# A nanobody interface with a HigA antitoxin

The target is a HigA family addiction module antitoxin from Alphaproteobacteria, and the sequence shown may be one domain of it. The site of interest combines helical surfaces with adjoining loops, and mixes nonpolar side chains with acidic and polar groups.

Target sequence: MTKRKPALVSEILIEEFMKPMELTQAALAAAMGVQRKHVNELCNDHRNVTAATALILSRVFGTSPDFWLNVQRRSELWEAMHDPKEQAASSAQNR

Starting nanobody (VHH) sequence: QWQLVESGGGLVQAGGSLRLSCTASGFTFEFYAMGWYRQTAGNEREWVAWILPGGKAKYADSVKGRFTISRDNAKNTVYLQMNSLKPEDTAVYYCAAYYLNESTGKGRKYWGQGTPVTVSS

Here is the predicted structure of the unmutated complex.
């Protein structure tokens, strides 16, 4: 069994919601009650999902309330596990 | 456990109107995008309209200006008001709920049974 890189928030947002539903960034921003810039940053991985944003996304798209934070957390952990600097720092840590 | 039950289909003269209803149960309706699709014999289902939980709607070009999707979250019901009906609107109309399989991250649709609409010339 091969471990796969988990999907990013942006990938799920674009590929599983926006494209199939033909939602523009402007339409999604209106549905979320946020500025278009906020949605653009989510789509380009230039903004972390906060608890507030995760709840808004869960309401708009009908996911569990913690789903979007879990997506982000899985992606962040995978990156840390496969980053040479993080791997070196992790093996050097003492508790 | 999820159920979507469409109603309101029937026979109508061209130029007439129908209002379809779809009542949901088994899930928290107000959190889900809802939609209408239609299907003629031998063809794939065609998207007609979406409505997001907050009420923003989007329509296929073929129905813009004639059809209106709306939702009543207190009644767990989504509606399709169809005006200025044409014979080419004849189809079985399906209600759908869009949801995400959170284990796979893949979007899916849950379908109702369909309600037939016939528009005679």
């Amino acid at each position: 069994m091969t471990k796969r890189k988990p999907a990013l928030v942006s990938e799920i947002l674009i590929e599983e919601f926006m494209k199939p539903m033909e939602l523009t960034q402007a339409a999604l921003a209106a549905a979320m009650g946020v500025q278009r810039k906020h949605v653009n940053e989510l789509c380009n991985d230039h903004r972390n999902v906060t608890a507030a944003t995760a709840l808004i996304l869960s309401r708009v798209f009908g996911t569990s309330p913690d789903f979007w934070l879990n997506v982000q957390r899985r992606s962040e952990l995978w990156e840390a596990m496969h980053d040479p600097k993080e791997q070196a720092a992790s093996s050097a840590q003492n508790r | 456990q999820w159920q979507l039950v469409e109603s309101g289909g029937g026979l109508v003269q061209a130029g007439g109107s129908l209002r379809l209803s779809c009542t949901a149960s088994g899930f928290t309706f107000e959190f889900y995008a809802m939609g209408w699709y239609r299907q003629t014999a031998g063809n794939e289902r065609e998207w007609v309209a979406w409505i997001l939980p907050g009420g923003k709607a989007k329509y296929a070009d073929s129905v813009k200006g004639r059809f209106t999707i709306s939702r009543d979250n207190a009644k767990n019901t989504v509606y399709l008001q169809m005006n200025s009906l044409k014979p080419e609107d004849t189809a079985v109309y399906y209600c759908a709920a869009y949801y995400l399989n959170e284990s796979t991250g893949k979007g899916r649709k849950y379908w109702g049974q369909g309600t037939p609409v016939t528009v005679s010339s």

Numbering runs sequentially along each chain and follows no antibody scheme. All structures and binding effects here are computed rather than measured, so however plausible, they remain predictions. Each design makes one change to the incumbent, the best binder so far, and is compared with it. The starting nanobody is the first incumbent, and the model cannot place it reliably on the target.

## The CDR3 loop

Design 1 makes p.Gly107His, putting an imidazole ring on a CDR3 glycine whose contacts are unknown. The change is predicted to weaken binding and is dropped. The binder's placement stays uncertain, so no contact explains the result. Glycine allows backbone shapes that other residues resist, and the loop may need that freedom.

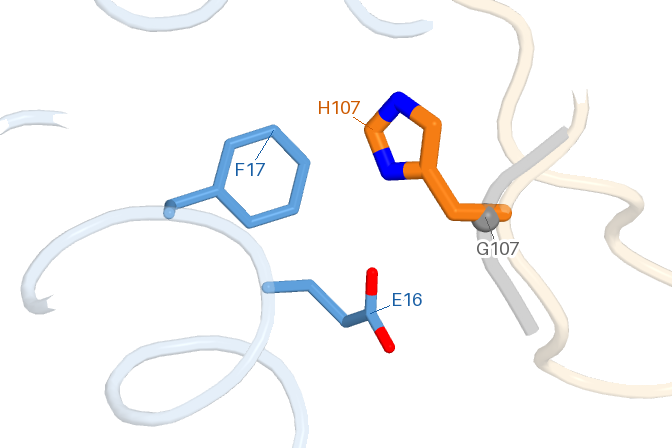
The p.Gly107His change near target Glu16 and Phe17, with the old binder laid onto the new pose, the old residue gray, the new one orange and target residues blue. These views use one predicted model apiece and draw its polar contacts as dashes; the discussion ignores those that don't recur across predictions.

Design 2, p.Lys106Asn, trades a long, positive side chain with no assignable partner for a short, neutral amide. This variant is expected to be a weaker binder, so Lys106 stays. Neither version settles into a dependable pose. Loss of charge or reach is a possible cause, but this comparison cannot separate them.

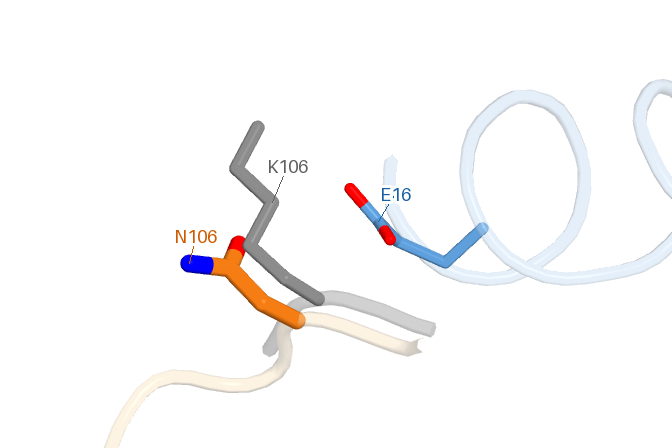
The p.Lys106Asn change, shown with target Glu16.

Design 3 reverses a charge with p.Glu102Arg. What the glutamate touches in the starting binder is unresolved. By the model, the arginine variant is less likely to bind, and it is set aside. It has no trustworthy contacts from which to argue a cause.

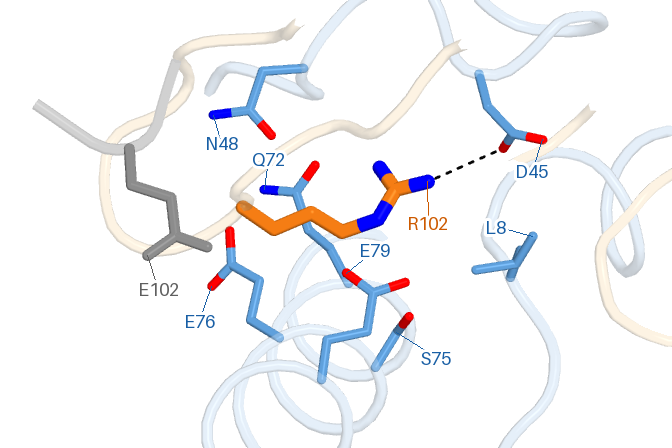
The p.Glu102Arg change, with the old binder laid onto the new pose, among target Leu8, Asp45, Asn48, Gln72, Ser75, Glu76 and Glu79.

Design 4, p.Glu102Tyr, replaces the same unplaced glutamate with a neutral aromatic ring bearing a hydroxyl. Binding is predicted to weaken, and the incumbent stands. The pose is again uncertain. Since tyrosine is uncharged, added positive charge cannot be the only way to lose ground here.

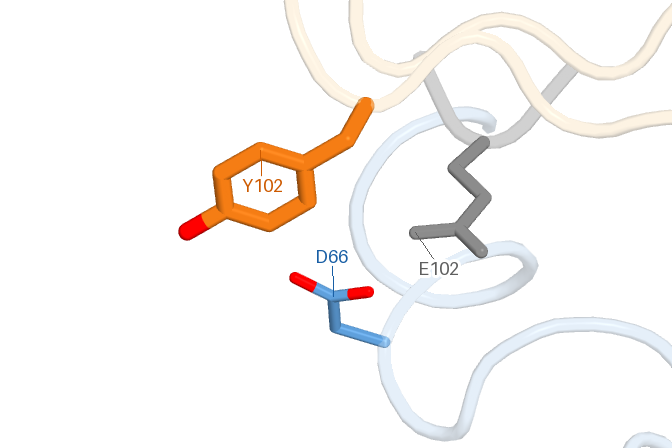
The p.Glu102Tyr change beside target Asp66, with the old binder laid onto the new pose.

Design 5 puts the largest side chain at that position with p.Glu102Trp. The result is expected to be a weaker binder and is not kept. Its placement is unreliable too. Arginine, tyrosine and tryptophan all add bulk and remove a carboxylate, and either feature could account for their shared outcome.

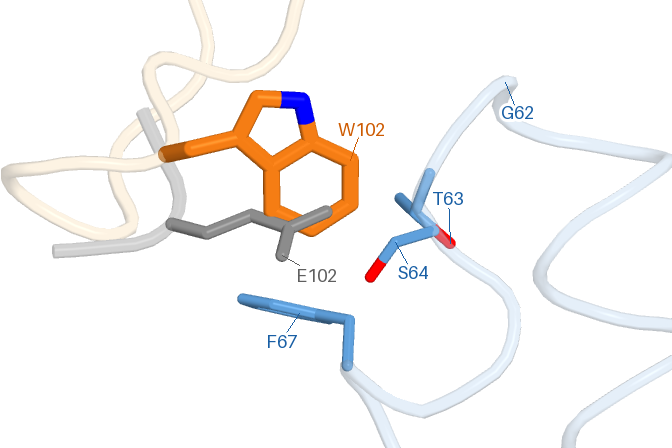
The p.Glu102Trp change with target Gly62, Thr63, Ser64 and Phe67.

## The CDR2 loop

Design 6, p.Pro53Tyr, exchanges a CDR2 proline of unknown contacts for tyrosine. The change is predicted to strengthen binding greatly, and this design becomes the incumbent. The binder now has a well-defined pose, with Tyr53 lying against target Phe61 and Gly62. Glycine leaves the target backbone exposed, which may offer a flat ring a good resting place. Removing proline's backbone constraint may also help CDR2 fit.

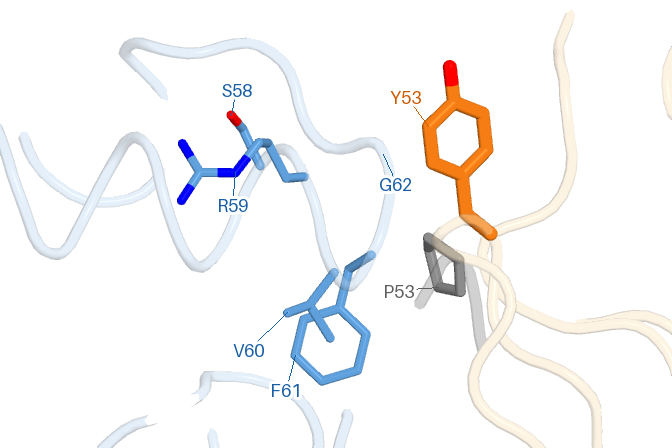
The p.Pro53Tyr change beside the target segment from Ser58 to Gly62.

Design 7 makes p.Lys58Tyr, where the lysine rests against target Ala27. The variant is more likely to bind, by the model, and takes over as incumbent. Tyr58 contacts target Met21 and Leu23 and hydrogen-bonds to the Met21 backbone. Binder Trp50 also gains a hydrogen bond to that backbone, while binder Tyr98 loses one to target Glu16. An uncharged ring probably suits the nonpolar methionine and leucine better than lysine does.

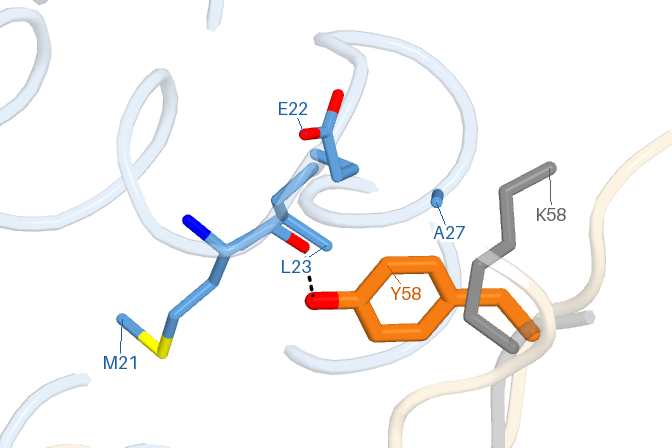
The p.Lys58Tyr change with target Met21, Glu22, Leu23 and Ala27.

## CDR3 against the target's Glu16 and Ser64 regions

Design 8, p.Leu100Phe, enlarges a leucine that sits against target Glu16, Phe17 and Phe67. Predicted binding is about the same, and Leu100 is retained. The phenylalanine keeps those partners and reaches target Ile12 and Thr63, while binder Glu102 gains contact with target Ser64. However, binder Tyr32 loses touch with target Phe17, Phe61 and Gly62. The larger ring seems to redistribute packing without improving it overall.

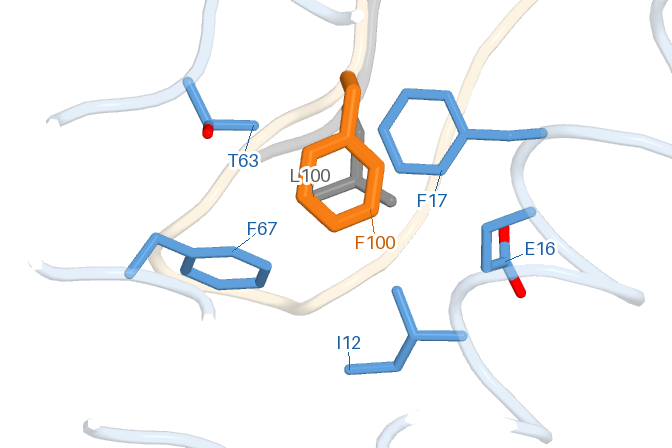
The p.Leu100Phe change among target Ile12, Glu16, Phe17, Thr63 and Phe67.

Design 9 makes p.Tyr98Ile. The tyrosine lies across target Glu16, Pro20 and Met21 and hydrogen-bonds to the Glu16 backbone. The variant is expected to bind about as well as the incumbent, which stays. Isoleucine gives up the Glu16 interactions but still touches Pro20 and Met21. This suggests that covering the nonpolar pair matters more than having a ring or a hydroxyl.

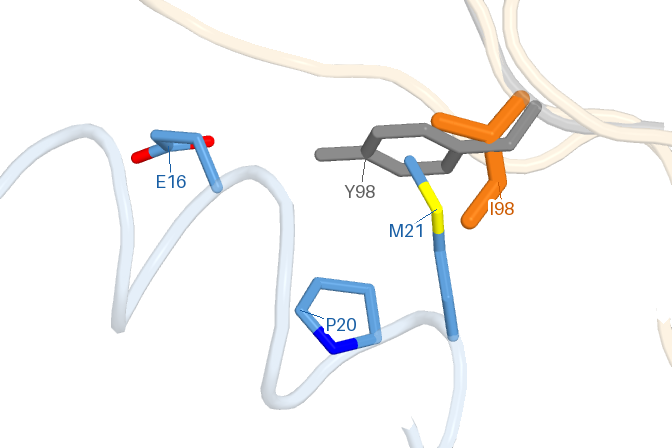
The p.Tyr98Ile change with target Glu16, Pro20 and Met21.

Design 10, p.Tyr98Gly, removes the side chain that spans target Glu16, Pro20 and Met21. By the model, this design is far less likely to bind, and it is discarded. The binder can no longer be placed with confidence. Leaving Pro20 and Met21 uncovered is a plausible cause, though glycine might also loosen the base of CDR3.

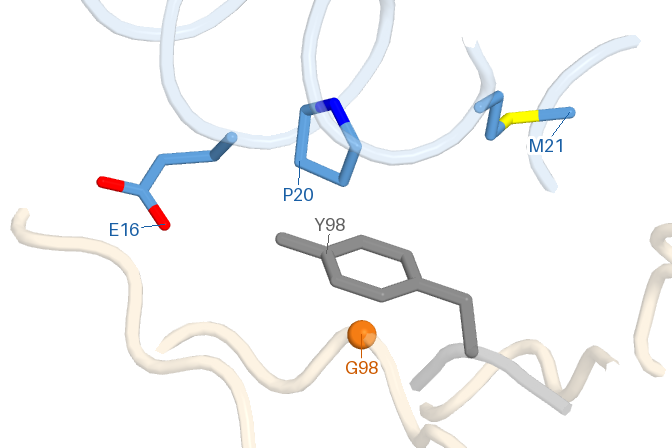
The p.Tyr98Gly change, drawn with target Glu16, Pro20 and Met21.

Design 11 replaces the same tyrosine through p.Tyr98Arg, bringing a positive charge to that patch. Binding is predicted to be essentially unchanged, so Tyr98 remains. Arginine keeps the backbone hydrogen bond to target Glu16, adds a salt bridge to its side chain and still covers target Pro20 and Met21. Contacts made by binder Tyr32 and Trp50 also shift. Tyrosine, isoleucine and arginine all supply the nonpolar contact that glycine cannot, which looks like the common requirement. The salt bridge may do little more than repay the cost of taking charges out of water.

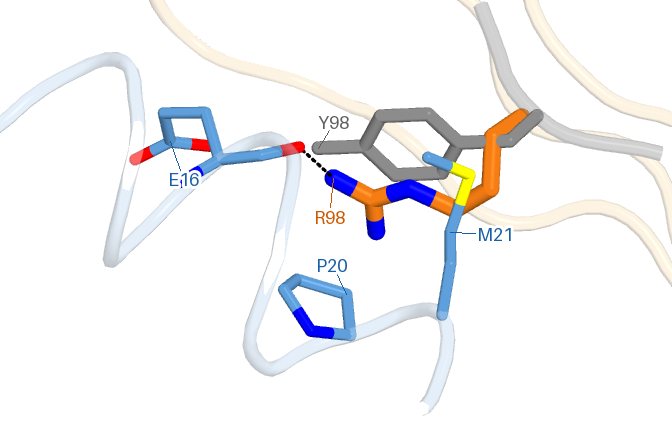
The p.Tyr98Arg change beside target Glu16, Pro20 and Met21.

Design 12, p.Glu102Gln, neutralizes a side chain while preserving its shape. In the incumbent, the glutamate touches target Thr63 and Phe67 and hydrogen-bonds to both the backbone and side chain of target Ser64. The model finds the variant about equally likely to bind, and Glu102 is kept. Glutamine retains all of these interactions except the backbone bond. The charge thus appears dispensable, pointing to bulk as the trouble with arginine, tyrosine and tryptophan. That inference is tentative, because those changes are made in the starting binder.

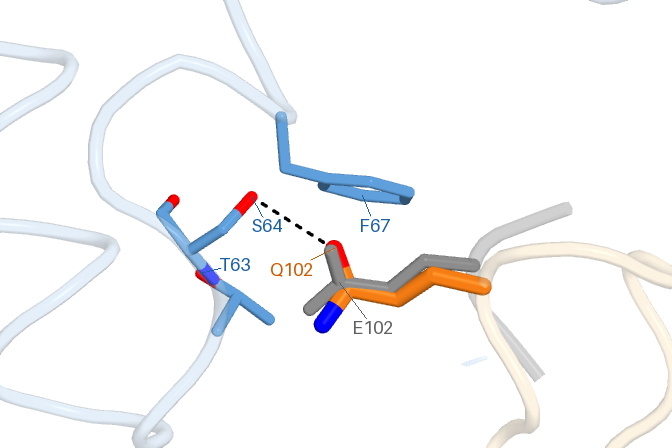
The p.Glu102Gln change with target Thr63, Ser64 and Phe67.

## CDR1 and CDR2 around target Phe61 and Leu23

Design 13 makes p.Leu52Phe at a CDR2 leucine that meets target Met21, Leu23 and Phe61. The change is predicted to weaken binding and is not carried forward. Phenylalanine keeps those neighbors and adds target Ala31 and Val60. Elsewhere, binder Tyr58 loses its packing against target Met21, and binder Glu102 gains contact with target Ser64. The ring may crowd a space that leucine already fills, although the contacts alone do not establish this.

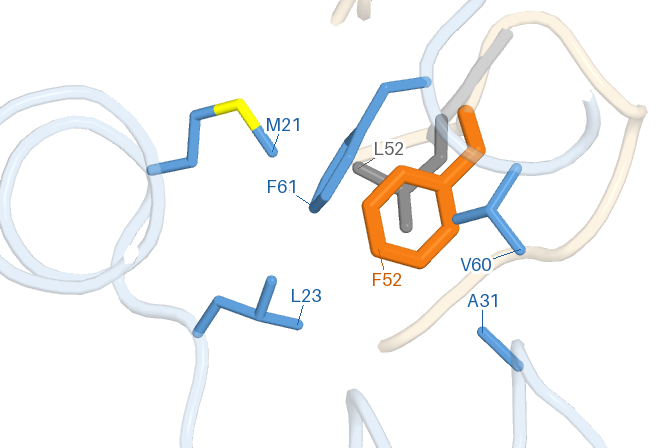
The p.Leu52Phe change among target Met21, Leu23, Ala31, Val60 and Phe61.

Design 14, p.Tyr32Asn, shortens a CDR1 residue that leans on target Phe17, Phe61, Gly62 and Thr63. The variant is expected to be a stronger binder and becomes the incumbent. Asn32 still touches Phe17 and now hydrogen-bonds to the Phe61 backbone. A compact amide probably matches this exposed stretch of backbone better than a large ring does. Binder Glu102 gains packing with target Ser64 and binder Tyr58 loses it with target Met21, but both shifts also accompany p.Leu52Phe, so they are unlikely to explain the gain.

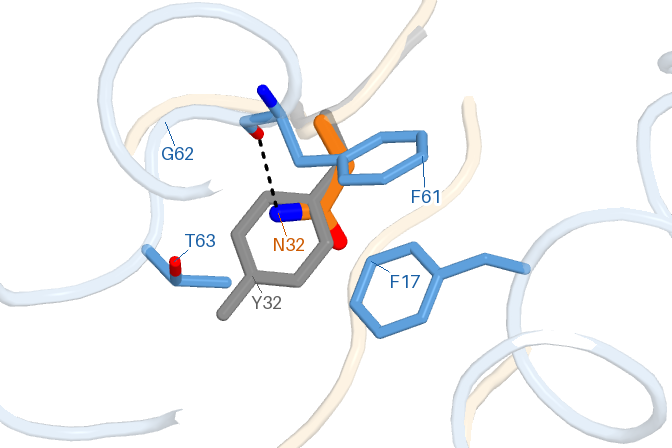
The p.Tyr32Asn change with target Phe17, Phe61, Gly62 and Thr63.

Design 15 removes a hydroxyl with p.Tyr58Phe. The tyrosine currently touches target Leu23 and hydrogen-bonds to the backbone of target Met21. Predicted binding holds steady, and the incumbent is unchanged. Phenylalanine lacks the hydrogen bond but contacts both Met21 and Leu23, while binder Leu52 loses contact with Met21. Tyrosine's advantage over lysine therefore seems not to depend on its hydroxyl.

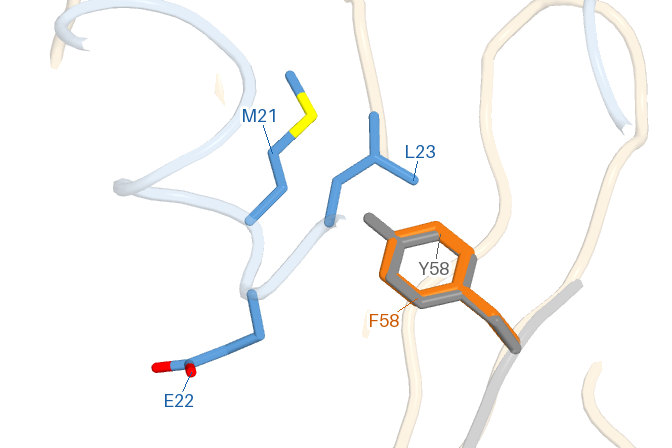
The p.Tyr58Phe change beside target Met21, Glu22 and Leu23.

Design 16, p.Tyr53Ile, substitutes a branched aliphatic side chain for the ring lying on target Phe61 and Gly62. This makes binding less likely, by the model, so Tyr53 stays. Isoleucine reaches only Phe61. Binder Asn32 loses both its contact with target Phe17 and its bond to the Phe61 backbone, and binder Trp50 parts from target Glu22, though binder Tyr98 picks up Phe17. With tyrosine favored over both proline and isoleucine, its broad ring probably contributes directly and may help seat neighboring residues.

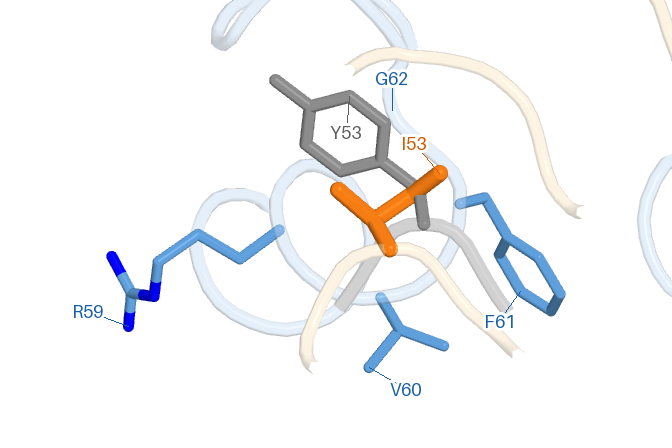
The p.Tyr53Ile change with target Arg59, Val60, Phe61 and Gly62.

Design 17 makes p.Tyr58Pro, placing a small, rigid residue where tyrosine meets target Leu23 and bonds to the target Met21 backbone. The variant is expected to be neither a stronger nor a weaker binder, and Tyr58 is retained. Proline still touches Leu23. Binder Tyr53 and Gly54 gain backbone-to-backbone hydrogen bonds with target Val60 and Arg59, respectively, while binder Trp50 and Leu52 lose contact with target Glu22 and Met21. These shifts may offset one another. Tyrosine, phenylalanine and proline all offer Leu23 an uncharged surface, which may be what separates them from lysine.

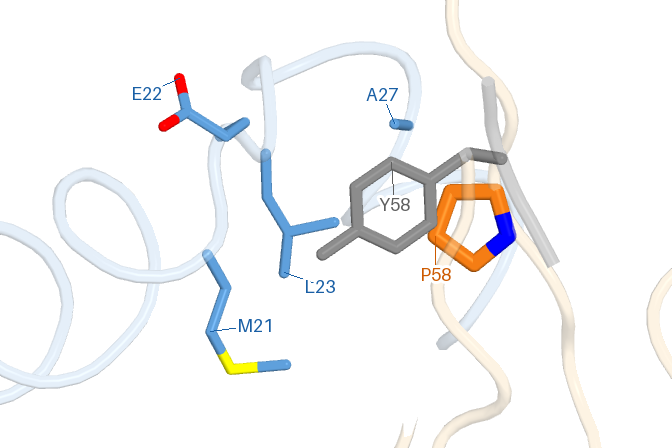
The p.Tyr58Pro change with target Met21, Glu22, Leu23 and Ala27.

Design 18, p.Lys56Val, swaps a lysine touching target Ala31 for a short, nonpolar side chain. No appreciable effect on binding is predicted, and the change is not adopted. Valine keeps the Ala31 contact, and binder Tyr58 regains packing against target Met21. The lysine probably contributes through its hydrocarbon stem, which valine can replace.

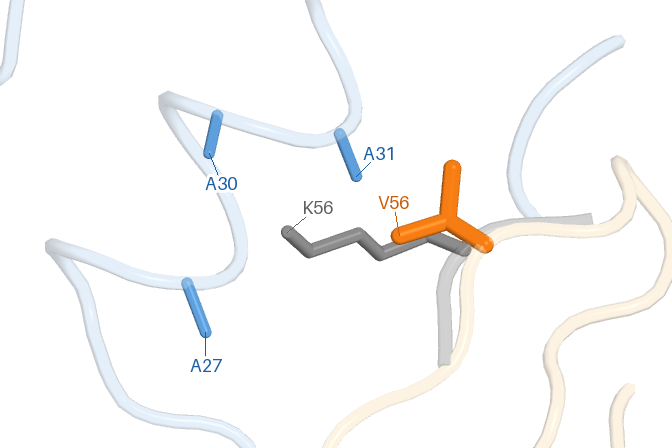
The p.Lys56Val change near target Ala27, Ala30 and Ala31.

## The interface as a whole

The best design overall is design 14, which carries p.Tyr32Asn, p.Pro53Tyr and p.Lys58Tyr. It is expected to be a much stronger binder than the starting nanobody, and its interface is modelled with confidence.

Final nanobody sequence: QWQLVESGGGLVQAGGSLRLSCTASGFTFEFNAMGWYRQTAGNEREWVAWILYGGKAYYADSVKGRFTISRDNAKNTVYLQMNSLKPEDTAVYYCAAYYLNESTGKGRKYWGQGTPVTVSS

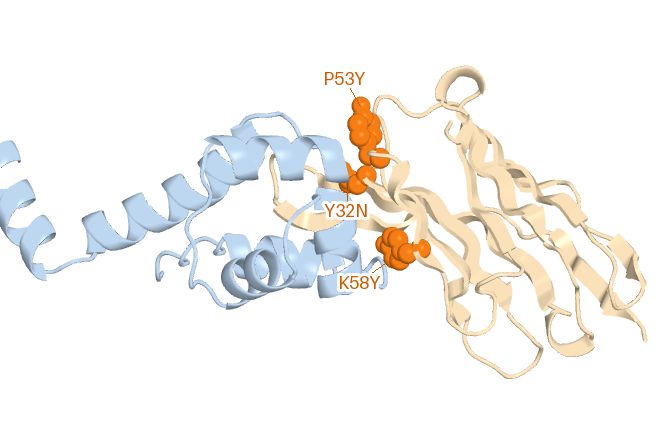
The whole final complex, with the target pale blue, the binder pale orange and the side chains that differ from the start as orange spheres.

Several unchanged residues complete the modelled interface. Binder Lys106 forms a salt bridge with target Glu16, and the backbone of binder Gly107 hydrogen-bonds to the same residue, which in hindsight may explain why changes at both fare poorly. Binder Trp47, Trp50 and Lys109 engage the target loop from Pro20 to Glu22, and binder Gly54 pairs with the backbone of target Val60, but no design tests their importance.

The predictions favor a binder that covers the target's nonpolar patches and meets the exposed backbone beside them. Binder positions 53 and 98 show the largest effects. Position 53 does best with tyrosine against target Phe61 and Gly62, while position 98 needs enough side chain to cover target Pro20 and Met21, whether tyrosine, isoleucine or arginine. Position 58 prefers an uncharged residue against target Leu23, position 32 a small amide that can reach the target Phe61 backbone, and position 102 glutamate or glutamine beside target Ser64. Position 56 accepts lysine or valine, and position 100 leucine or phenylalanine.

The same predictions argue against glycine at binder position 98, proline or isoleucine at 53, lysine at 58 and extra bulk at 52 or 102, and they favor leaving Lys106 and Gly107 in place. On this surface, a side chain that touches more of the target is not reliably predicted to bind it better.